# Designing a minibinder against glutathione S-transferase 9

The target was the C-terminal domain of probable glutathione S-transferase 9 from *Caenorhabditis elegans*.

Target sequence: SSWEEAQVDALGDQFKDYRVEARPFFRAKMGFSDGDVDQLYKDLFVPAFNKMYSIFTESLKSSGSGFLVGDSLTWMDLAIAQHSADLLEADGKILDTFLEMKDHQKKIHSIPNVKKWIEKRPVTSR

Starting binder: SKKSALEALKEYEKEVREKAKEKLKELGDSPEDKRAKKQVIDLADFNLDFLREKKEDASSLKSKGTLTEAKRDKLVALGKKRASNFLKLLSVV

Predicted structure:
């Protein structure tokens, strides 16, 4: 429905805000910019992460379906689940304070078509 | 390697745009198809924003003279993974 589309759009805007807020941390962590990675983690990543994941947790609770909005999979589920998986790979405890989001990542990546693609190794030359 | 980081990332952007266009052509005008079109556009834009950021990172490192082969390879791998994941997910939306 159009109101569900508006809800997805709002979550997408929140995710974009998070990416802007946390970008200096991720750039420094990856070696693409200078900076104190530990300080950027505390000052930029943690507040942005907690804000976004709290909002996304509320959406999961409101929908009650295991999806972020309504009762069906959207691009927002795919985007945040991949991001959650990346965070969990770097720190297996990162979602301990957001268990609904940890469960969400497992649910989305257990969908057969999604699971099939997640289990493939990254495509590279060769 | 055969390509600069910037060249590789531009190719991944082209691939994302081309595949999004192909998917949009498969969809019609039903309410369900219109919703799917929006999902395709939003997912493509999300991935194109990431690729643009990696192009910016590549350019910044190059202008500072700090773009090592290892960083070039990491940038290319990140872009390739993002484009590959987008292509695989198009059929789900």
């Amino acid at each position: 429905s159009s109101w569900e589309e508006a809800q997805v759009d709002a979550l997408g805007d929140q995710f974009k805000d998070y990416r802007v807020e946390a970008r200096p941390f991720f750039r420094a962590k990856m070696g693409f910019s200078d900076g104190d990675v530990d300080q950027l983690y505390k000052d930029l990543f943690v507040p942005a992460f907690n804000k976004m994941y709290s909002i996304f947790t509320e959406s999961l609770k409101s929908s009650g379906s295991g999806f972020l909005v309504g009762d069906s999979l959207t691009w927002m589920d795919l985007a945040i689940a991949q991001h959650s998986a990346d965070l969990l790979e770097a720190d297996g405890k990162i979602l301990d304070t957001f268990l609904e989001m940890k469960d969400h990542q497992k649910k989305i990546h257990s969908i057969p078509n999604v699971k099939k693609w997640i289990e493939k190794r990254p495509v590279t030359s060769r | 390697s055969k390509k600069s980081a910037l060249e590789a990332l531009k190719e991944y952007e082209k691939e994302v745009r081309e595949k999004a266009k192909e998917k949009l052509k498969e969809l019609g005008d039903s309410p369900e198809d219109k919703r799917a079109k929006k999902q395709v556009i939003d997912l493509a834009d999300f991935n194109l924003d990431f690729l643009r950021e990696k192009k910016e990172d590549a350019s910044s490192l190059k202008s500072k003279g700090t773009l090592t082969e290892a960083k070039r390879d990491k940038l290319v791998a990140l872009g390739k993974k993002r484009a590959s994941n987008f292509l695989k997910l198009l059929s789900v939306v």

All structures and binding changes here were computed, and none was measured.

## Step 1

With phenylalanine 50 to asparagine and lysine 71 to leucine, the binder was predicted to hold the target about as tightly. Position 50, on helix 2, only grazed the target's Arg19 either way. On helix 3, Leu71 traded a hydrogen bond to the target's Gly31 backbone for packing against Gly31 and Phe32, perhaps an even exchange. Only predicted gains were carried forward, so the parent sequence stood.

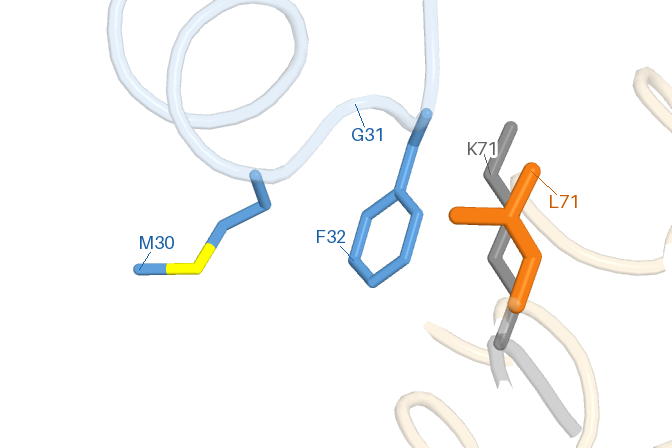
Lysine 71 to leucine near target Gly31 and Phe32, with the old side chain gray, the new one orange and target residues blue. Each close-up shows one of several predicted models, with close polar atoms joined by dashes; some don't hold up in repeat predictions, and the text doesn't count them.

## Step 2

Phenylalanine 46 to isoleucine, serine 60 to tyrosine and lysine 88 to isoleucine amounted to a neutral change in predicted binding. In a shifted pose, Ile46 on helix 2 kept the target's Phe15 and Trp75 but exchanged Ala79 for Arg19, suggesting that this patch accepted a smaller hydrophobe. Ile88 reached the target's Trp117, while Tyr60 stayed peripheral.

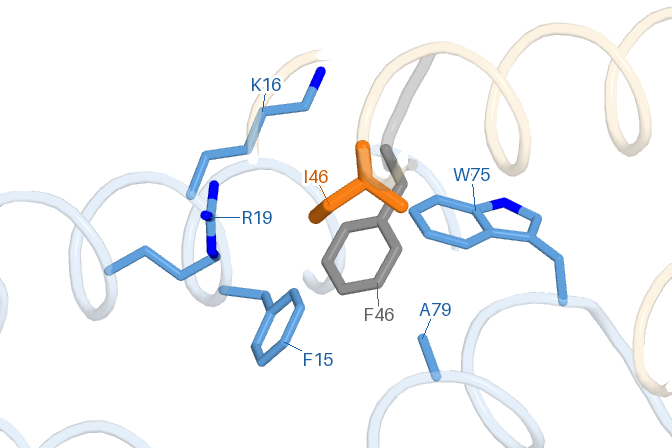
Phenylalanine 46 to isoleucine among target Phe15, Arg19, Trp75 and Ala79.

## Step 3

For the variant with arginine 35 to asparagine, leucine 75 to asparagine and valine 92 to threonine, predicted affinity fell sharply. Val92, at the end of helix 3, had nestled against the target's Leu73, Leu78, Val114 and Trp117; threonine hardly engaged them, and the pose moved. Asn75 still met the target's Phe32, but an amide is a poor partner for that ring. Position 35 remained marginal, so the other two mutations were likelier culprits.

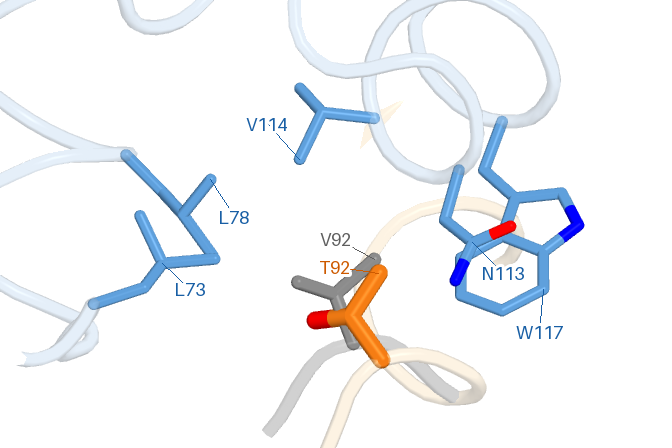
Valine 92 to threonine beside target Leu73, Leu78, Val114 and Trp117.

## Step 4

Phenylalanine 50 to methionine and leucine 61 to lysine were tried, and modelled binding dropped steeply. Met50 stayed at the margin. On helix 2, Leu61 had rested on the target's Phe32, whereas lysine found no stable partner, and the binder's hydrogen bonds to the Met30 and Gly31 backbone disappeared. Losing hydrophobic cover probably unsettled that target loop.

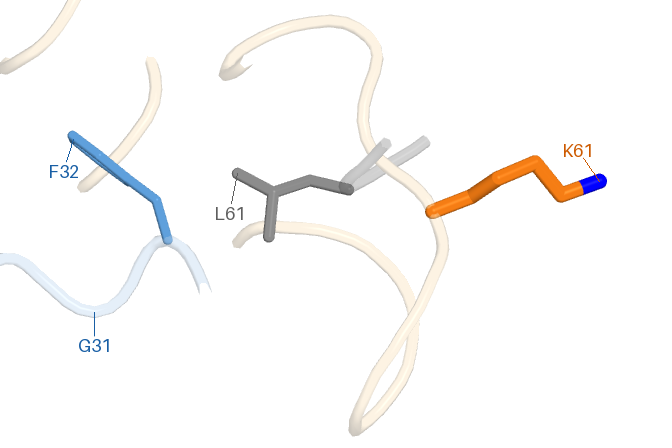
Leucine 61 to lysine near target Gly31 and Phe32.

## Step 5

With lysine 38 to histidine and aspartate 42 to tyrosine, both on helix 2, predicted binding was weaker. His38 replaced a salt bridge to the target's Asp9 with a hydrogen bond and packing. Tyr42 kept the target's Trp75 and removed a like charge near Asp9, but pressed against it. Crowding that carboxylate without a countercharge may have been costly.

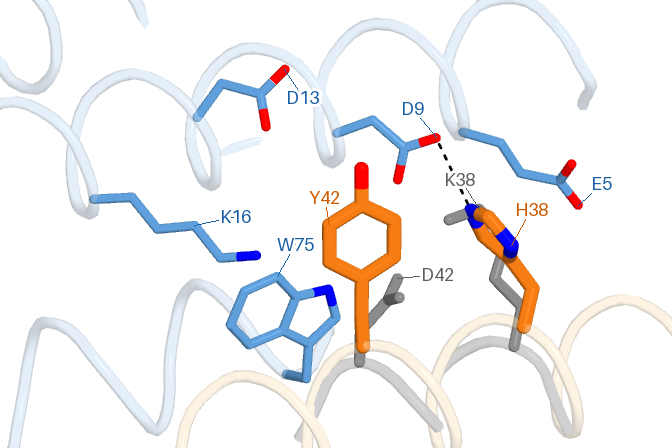
Lysine 38 to histidine and aspartate 42 to tyrosine around target Asp9 and Trp75.

## Step 6

Phenylalanine 46 to isoleucine, glutamate 56 to arginine and leucine 61 to lysine made a major downgrade in predicted binding. Ile46 packed as it had in step 2. Arg56 turned a salt bridge with the target's Arg23 into repulsion, Lys61 again abandoned the target's Phe32, and the pose shifted. The shared failure with step 4 pointed toward Lys61.

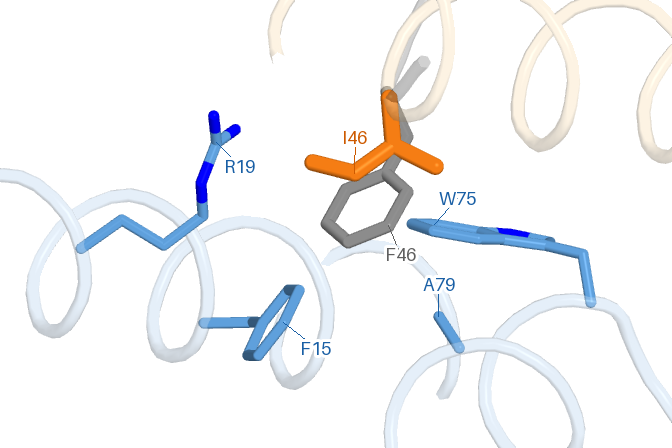
Phenylalanine 46 to isoleucine beside target Phe15, Arg19 and Trp75.

## Step 7

For valine 92 to histidine with valine 93 to phenylalanine, predicted affinity rose. His92 kept the target's Leu73 and Leu78, exchanged Val114 and Trp117 for Ile111 and Asn113, and hydrogen-bonded to Asn113. At the binder's terminus, Val93 had only brushed the target's Leu78; phenylalanine lay against both it and Trp75. The larger rings plausibly covered this hydrophobic surface better, and the pair entered the parent sequence.

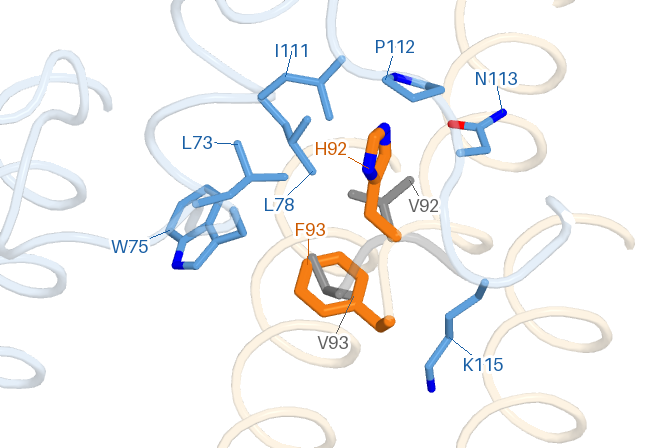
Valine 92 to histidine and valine 93 to phenylalanine against target Leu73, Trp75, Leu78 and Asn113.

## Step 8

Aspartate 42 to alanine and aspartate 57 to serine were tried, and modelled binding held steady. Ala42 shed both a hydrogen bond to the target's Trp75 and a repulsion with Asp9. Ser57, on helix 2, lost salt bridges to the target's Arg23 and Arg27 but still touched Phe32. New bridges, including binder Asp49 to target Arg19, may have compensated.

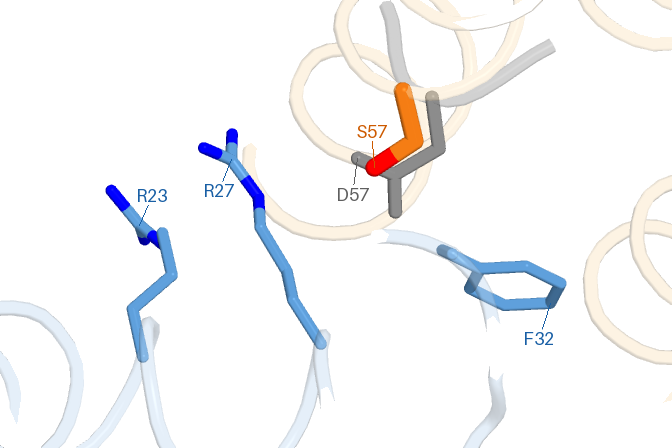
Aspartate 57 to serine near target Arg23, Arg27 and Phe32.

## Step 9

With leucine 27 to methionine, glutamate 56 to arginine and aspartate 57 to glutamate, the binder was predicted to bind less tightly. Loop residue 27 stayed outside the interface. Arg56 lost the bridge to the target's Arg23, while Glu57 preserved those to Arg23 and Arg27. The pose moved and distant His92 left the target's Leu78, so either the charge reversal or the longer acid could have disturbed the fit.

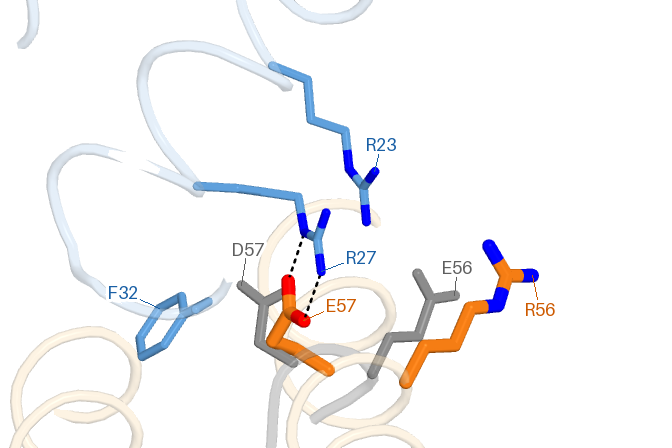
Glutamate 56 to arginine and aspartate 57 to glutamate facing target Arg23 and Arg27.

## Step 10

Asparagine 85 to serine, leucine 89 to glutamine and serine 91 to histidine, all on helix 3, gave an upgrade in predicted binding. Gln89 retained packing on the target's Leu78 and added a hydrogen bond to Gln82, apparently suiting a border between nonpolar and polar surface. His91 left the target's Asn113 to lie against Trp117 and Ile118. Position 85 remained peripheral. All three joined the parent sequence, their separate contributions unresolved.

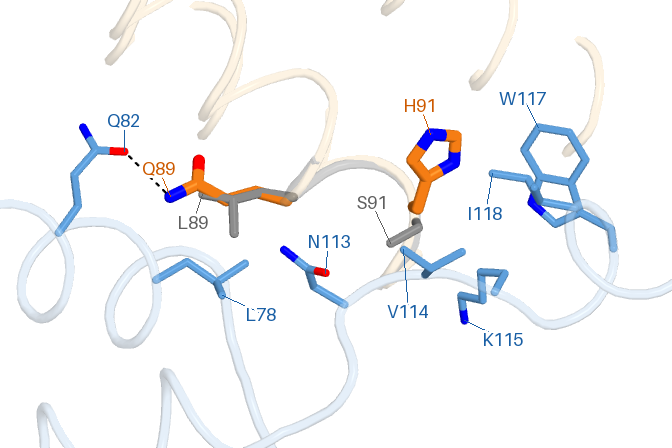
Leucine 89 to glutamine and serine 91 to histidine near target Leu78, Gln82, Trp117 and Ile118.

## Step 11

For aspartate 42 to lysine with glutamate 56 to tyrosine, predicted affinity stayed level. Lys42 still packed on the target's Trp75 but formed no bridge to Asp9, and binder Lys38 lost its own. Tyr56 exchanged pairing with the target's Arg23 for packing on Arg27, perhaps a fair substitute.

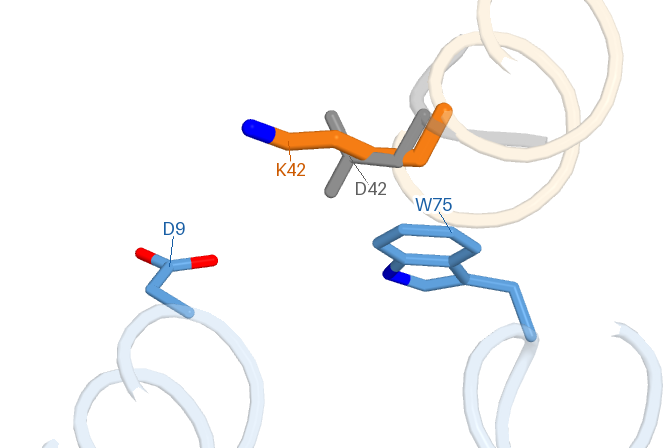
Aspartate 42 to lysine beside target Asp9 and Trp75.

## Step 12

Aspartate 57 to glutamate and leucine 75 to lysine were tried, and modelled binding fell heavily. The binder adopted a different pose, with both positions parted from the target's Phe32 and the bridges to Arg23 and Arg27 gone. Glu57 had managed those contacts in step 9, so a charge replacing Leu75 on helix 3 was the stronger suspect.

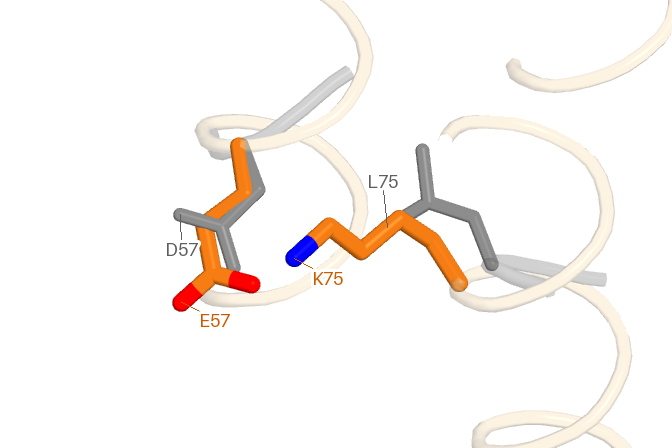
Aspartate 57 to glutamate and leucine 75 to lysine, with the old binder laid onto the new pose and no target residue near enough to draw.

## Step 13

With arginine 82 to lysine and phenylalanine 93 to leucine, predicted binding was essentially unchanged. Binder position 82 lost only a glancing contact. Leu93 still covered the target's Trp75 and Leu78, suggesting that hydrophobic reach mattered more than aromaticity.

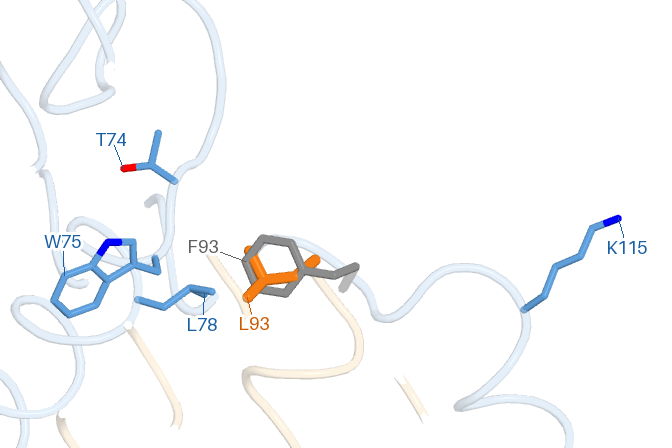
Phenylalanine 93 to leucine against target Trp75 and Leu78.

## Step 14

Lysine 38 to arginine and glutamine 39 to asparagine were neutral for predicted binding. Arg38 switched its salt bridge from the target's Asp9 to Glu5. The shorter amide at 39 still packed on the target's Thr74 and Trp75 and reached the latter's backbone, so the chemistry was largely conserved.

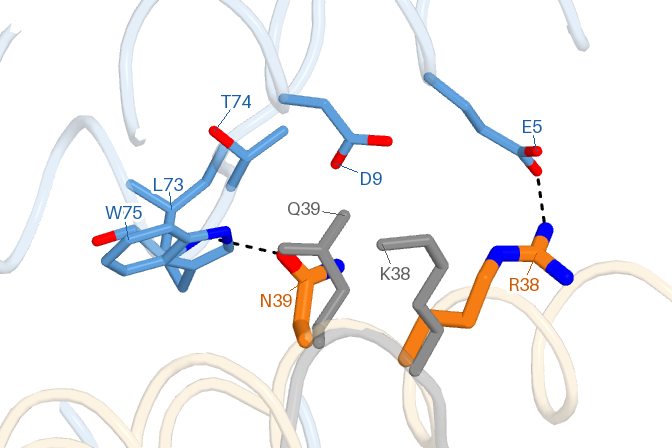
Lysine 38 to arginine and glutamine 39 to asparagine near target Glu5, Asp9, Thr74 and Trp75.

## Step 15

For glutamate 53 to arginine with lysine 88 to arginine, predicted affinity plunged. Glu53, on helix 2, had bridged the target's Arg19 and Arg23; arginine engaged neither, and Arg88 also lay clear of the target. The pose shifted, costing binder Gln39 its backbone hydrogen bond. Charge reversal may have contributed, though this pair could not establish that.

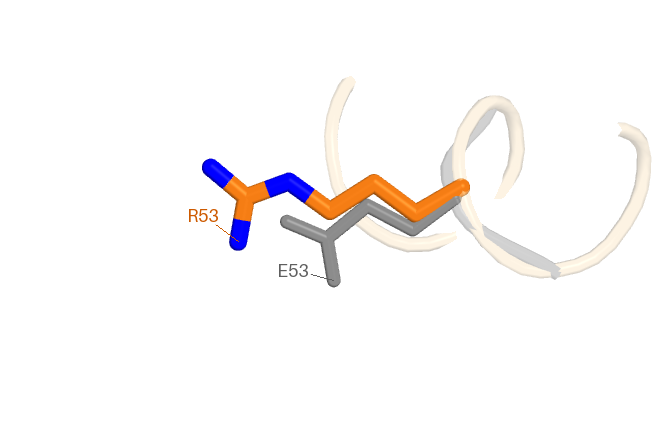
Glutamate 53 to arginine, with the old binder laid onto the new pose and no target residue near enough to draw.

## Step 16

Glutamine 39 to asparagine, arginine 82 to glutamate and histidine 92 to serine were tried, and modelled binding hardly moved. Asn39 preserved its contacts, and Glu82 had no lasting ones. Ser92 gave up packing on the target's Leu73 and Ile111, perhaps tolerable because binder His91 and Phe93 now secured this end.

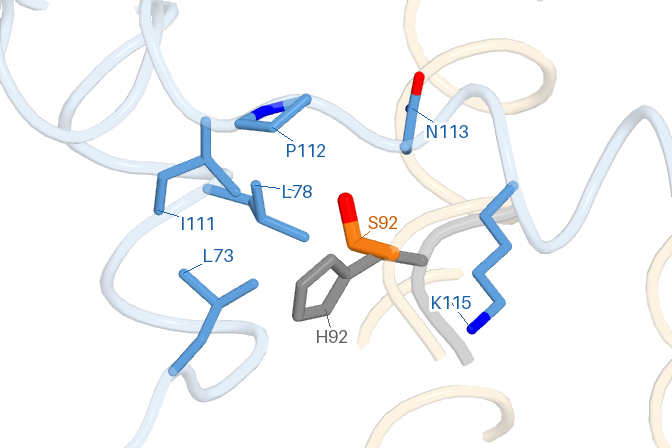
Histidine 92 to serine near target Leu73, Leu78, Ile111 and Asn113.

## Step 17

With glutamate 53 to aspartate and glutamate 56 to aspartate, the binder was predicted to bind about as well. Asp53 kept the target's Arg23 but lost Arg19, and Asp56 lost contact. The acids on this stretch seemed partly redundant.

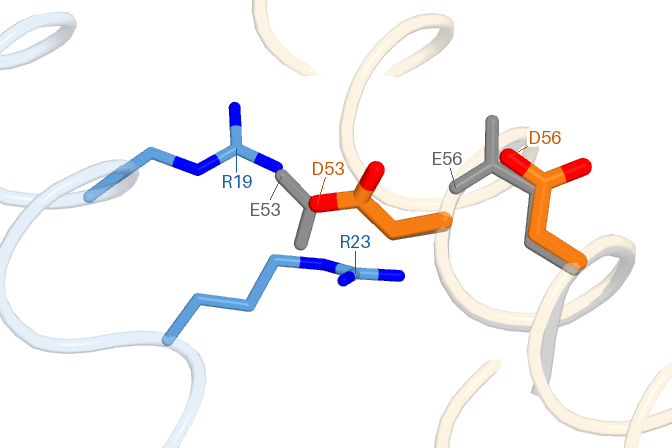
Glutamates 53 and 56 to aspartate facing target Arg19 and Arg23.

## Step 18

Lysine 38 to leucine, glutamate 53 to arginine and lysine 88 to arginine together left predicted binding about the same. Leu38 lost the bridge to the target's Asp9, and Arg88 stayed marginal. Arg53 packed on the target's Arg23 despite their like charges, while binder Asp49 picked up Arg19. Only Leu38 distinguished this variant from step 15, and the contacts did not explain the rescue. Evidently an acid at 53 was not indispensable.

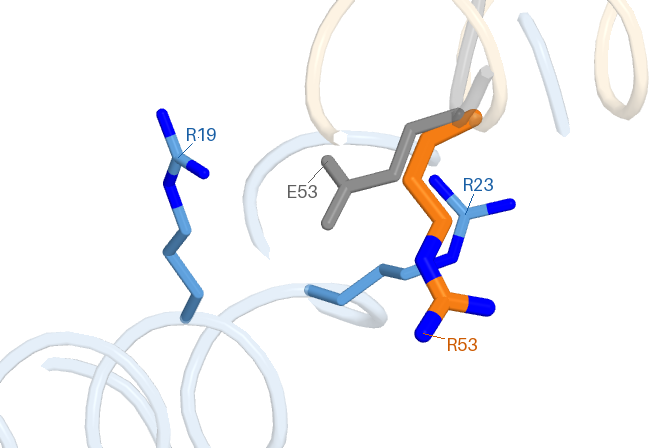
Glutamate 53 to arginine beside target Arg19 and Arg23.

## The resulting design

The best design was the parent sequence from step 10, carrying Ser85, Gln89, His91, His92 and Phe93. Its interface was confidently modelled, and it was predicted to bind better than the start.

Final binder: SKKSALEALKEYEKEVREKAKEKLKELGDSPEDKRAKKQVIDLADFNLDFLREKKEDASSLKSKGTLTEAKRDKLVALGKKRASSFLKQLHHF

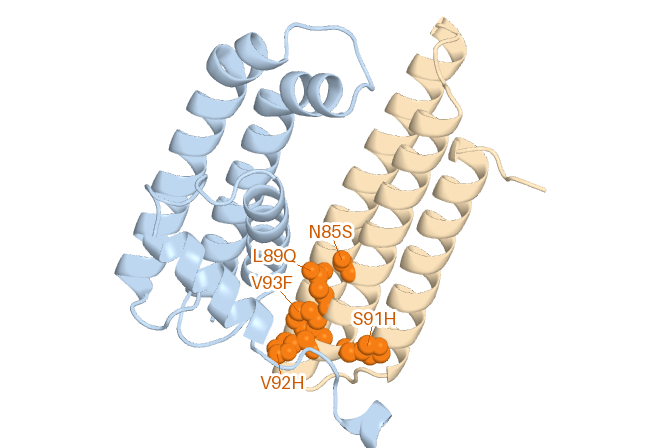
The whole final complex, with the target pale blue, the binder pale orange and side chains differing from the start as orange spheres.

## What the predictions favored

The predictions favored hydrophobic cover for the target's Phe32, supplied by binder Leu61, Leu75 and Leu78. Every variant with a polar or charged residue at 61 or 75 fared far worse, although each carried other mutations. Around the target's Trp75, the preferred designs kept hydrophobes at binder 43 and 46, and an amide at 39 to reach the backbone.

The predicted gains came at the end of helix 3. Those designs had a large hydrophobe at 93, histidines at 91 and 92, and a glutamine at 89 able to pack and hydrogen-bond. Once its neighbors were in place, 92 tolerated a small residue.

Charge pairing was more negotiable. Binder acids at 53, 56 and 57 complemented the target's Arg19, Arg23 and Arg27, and Lys38 complemented Asp9, yet each could be replaced in some combination. Arginine at 56 and glutamate at 57 appeared only in variants predicted to be weaker, and arginine at 53 was unreliable. The predictions argued for caution with those, and above all against putting polar side chains in place of the leucines around the target's Phe32.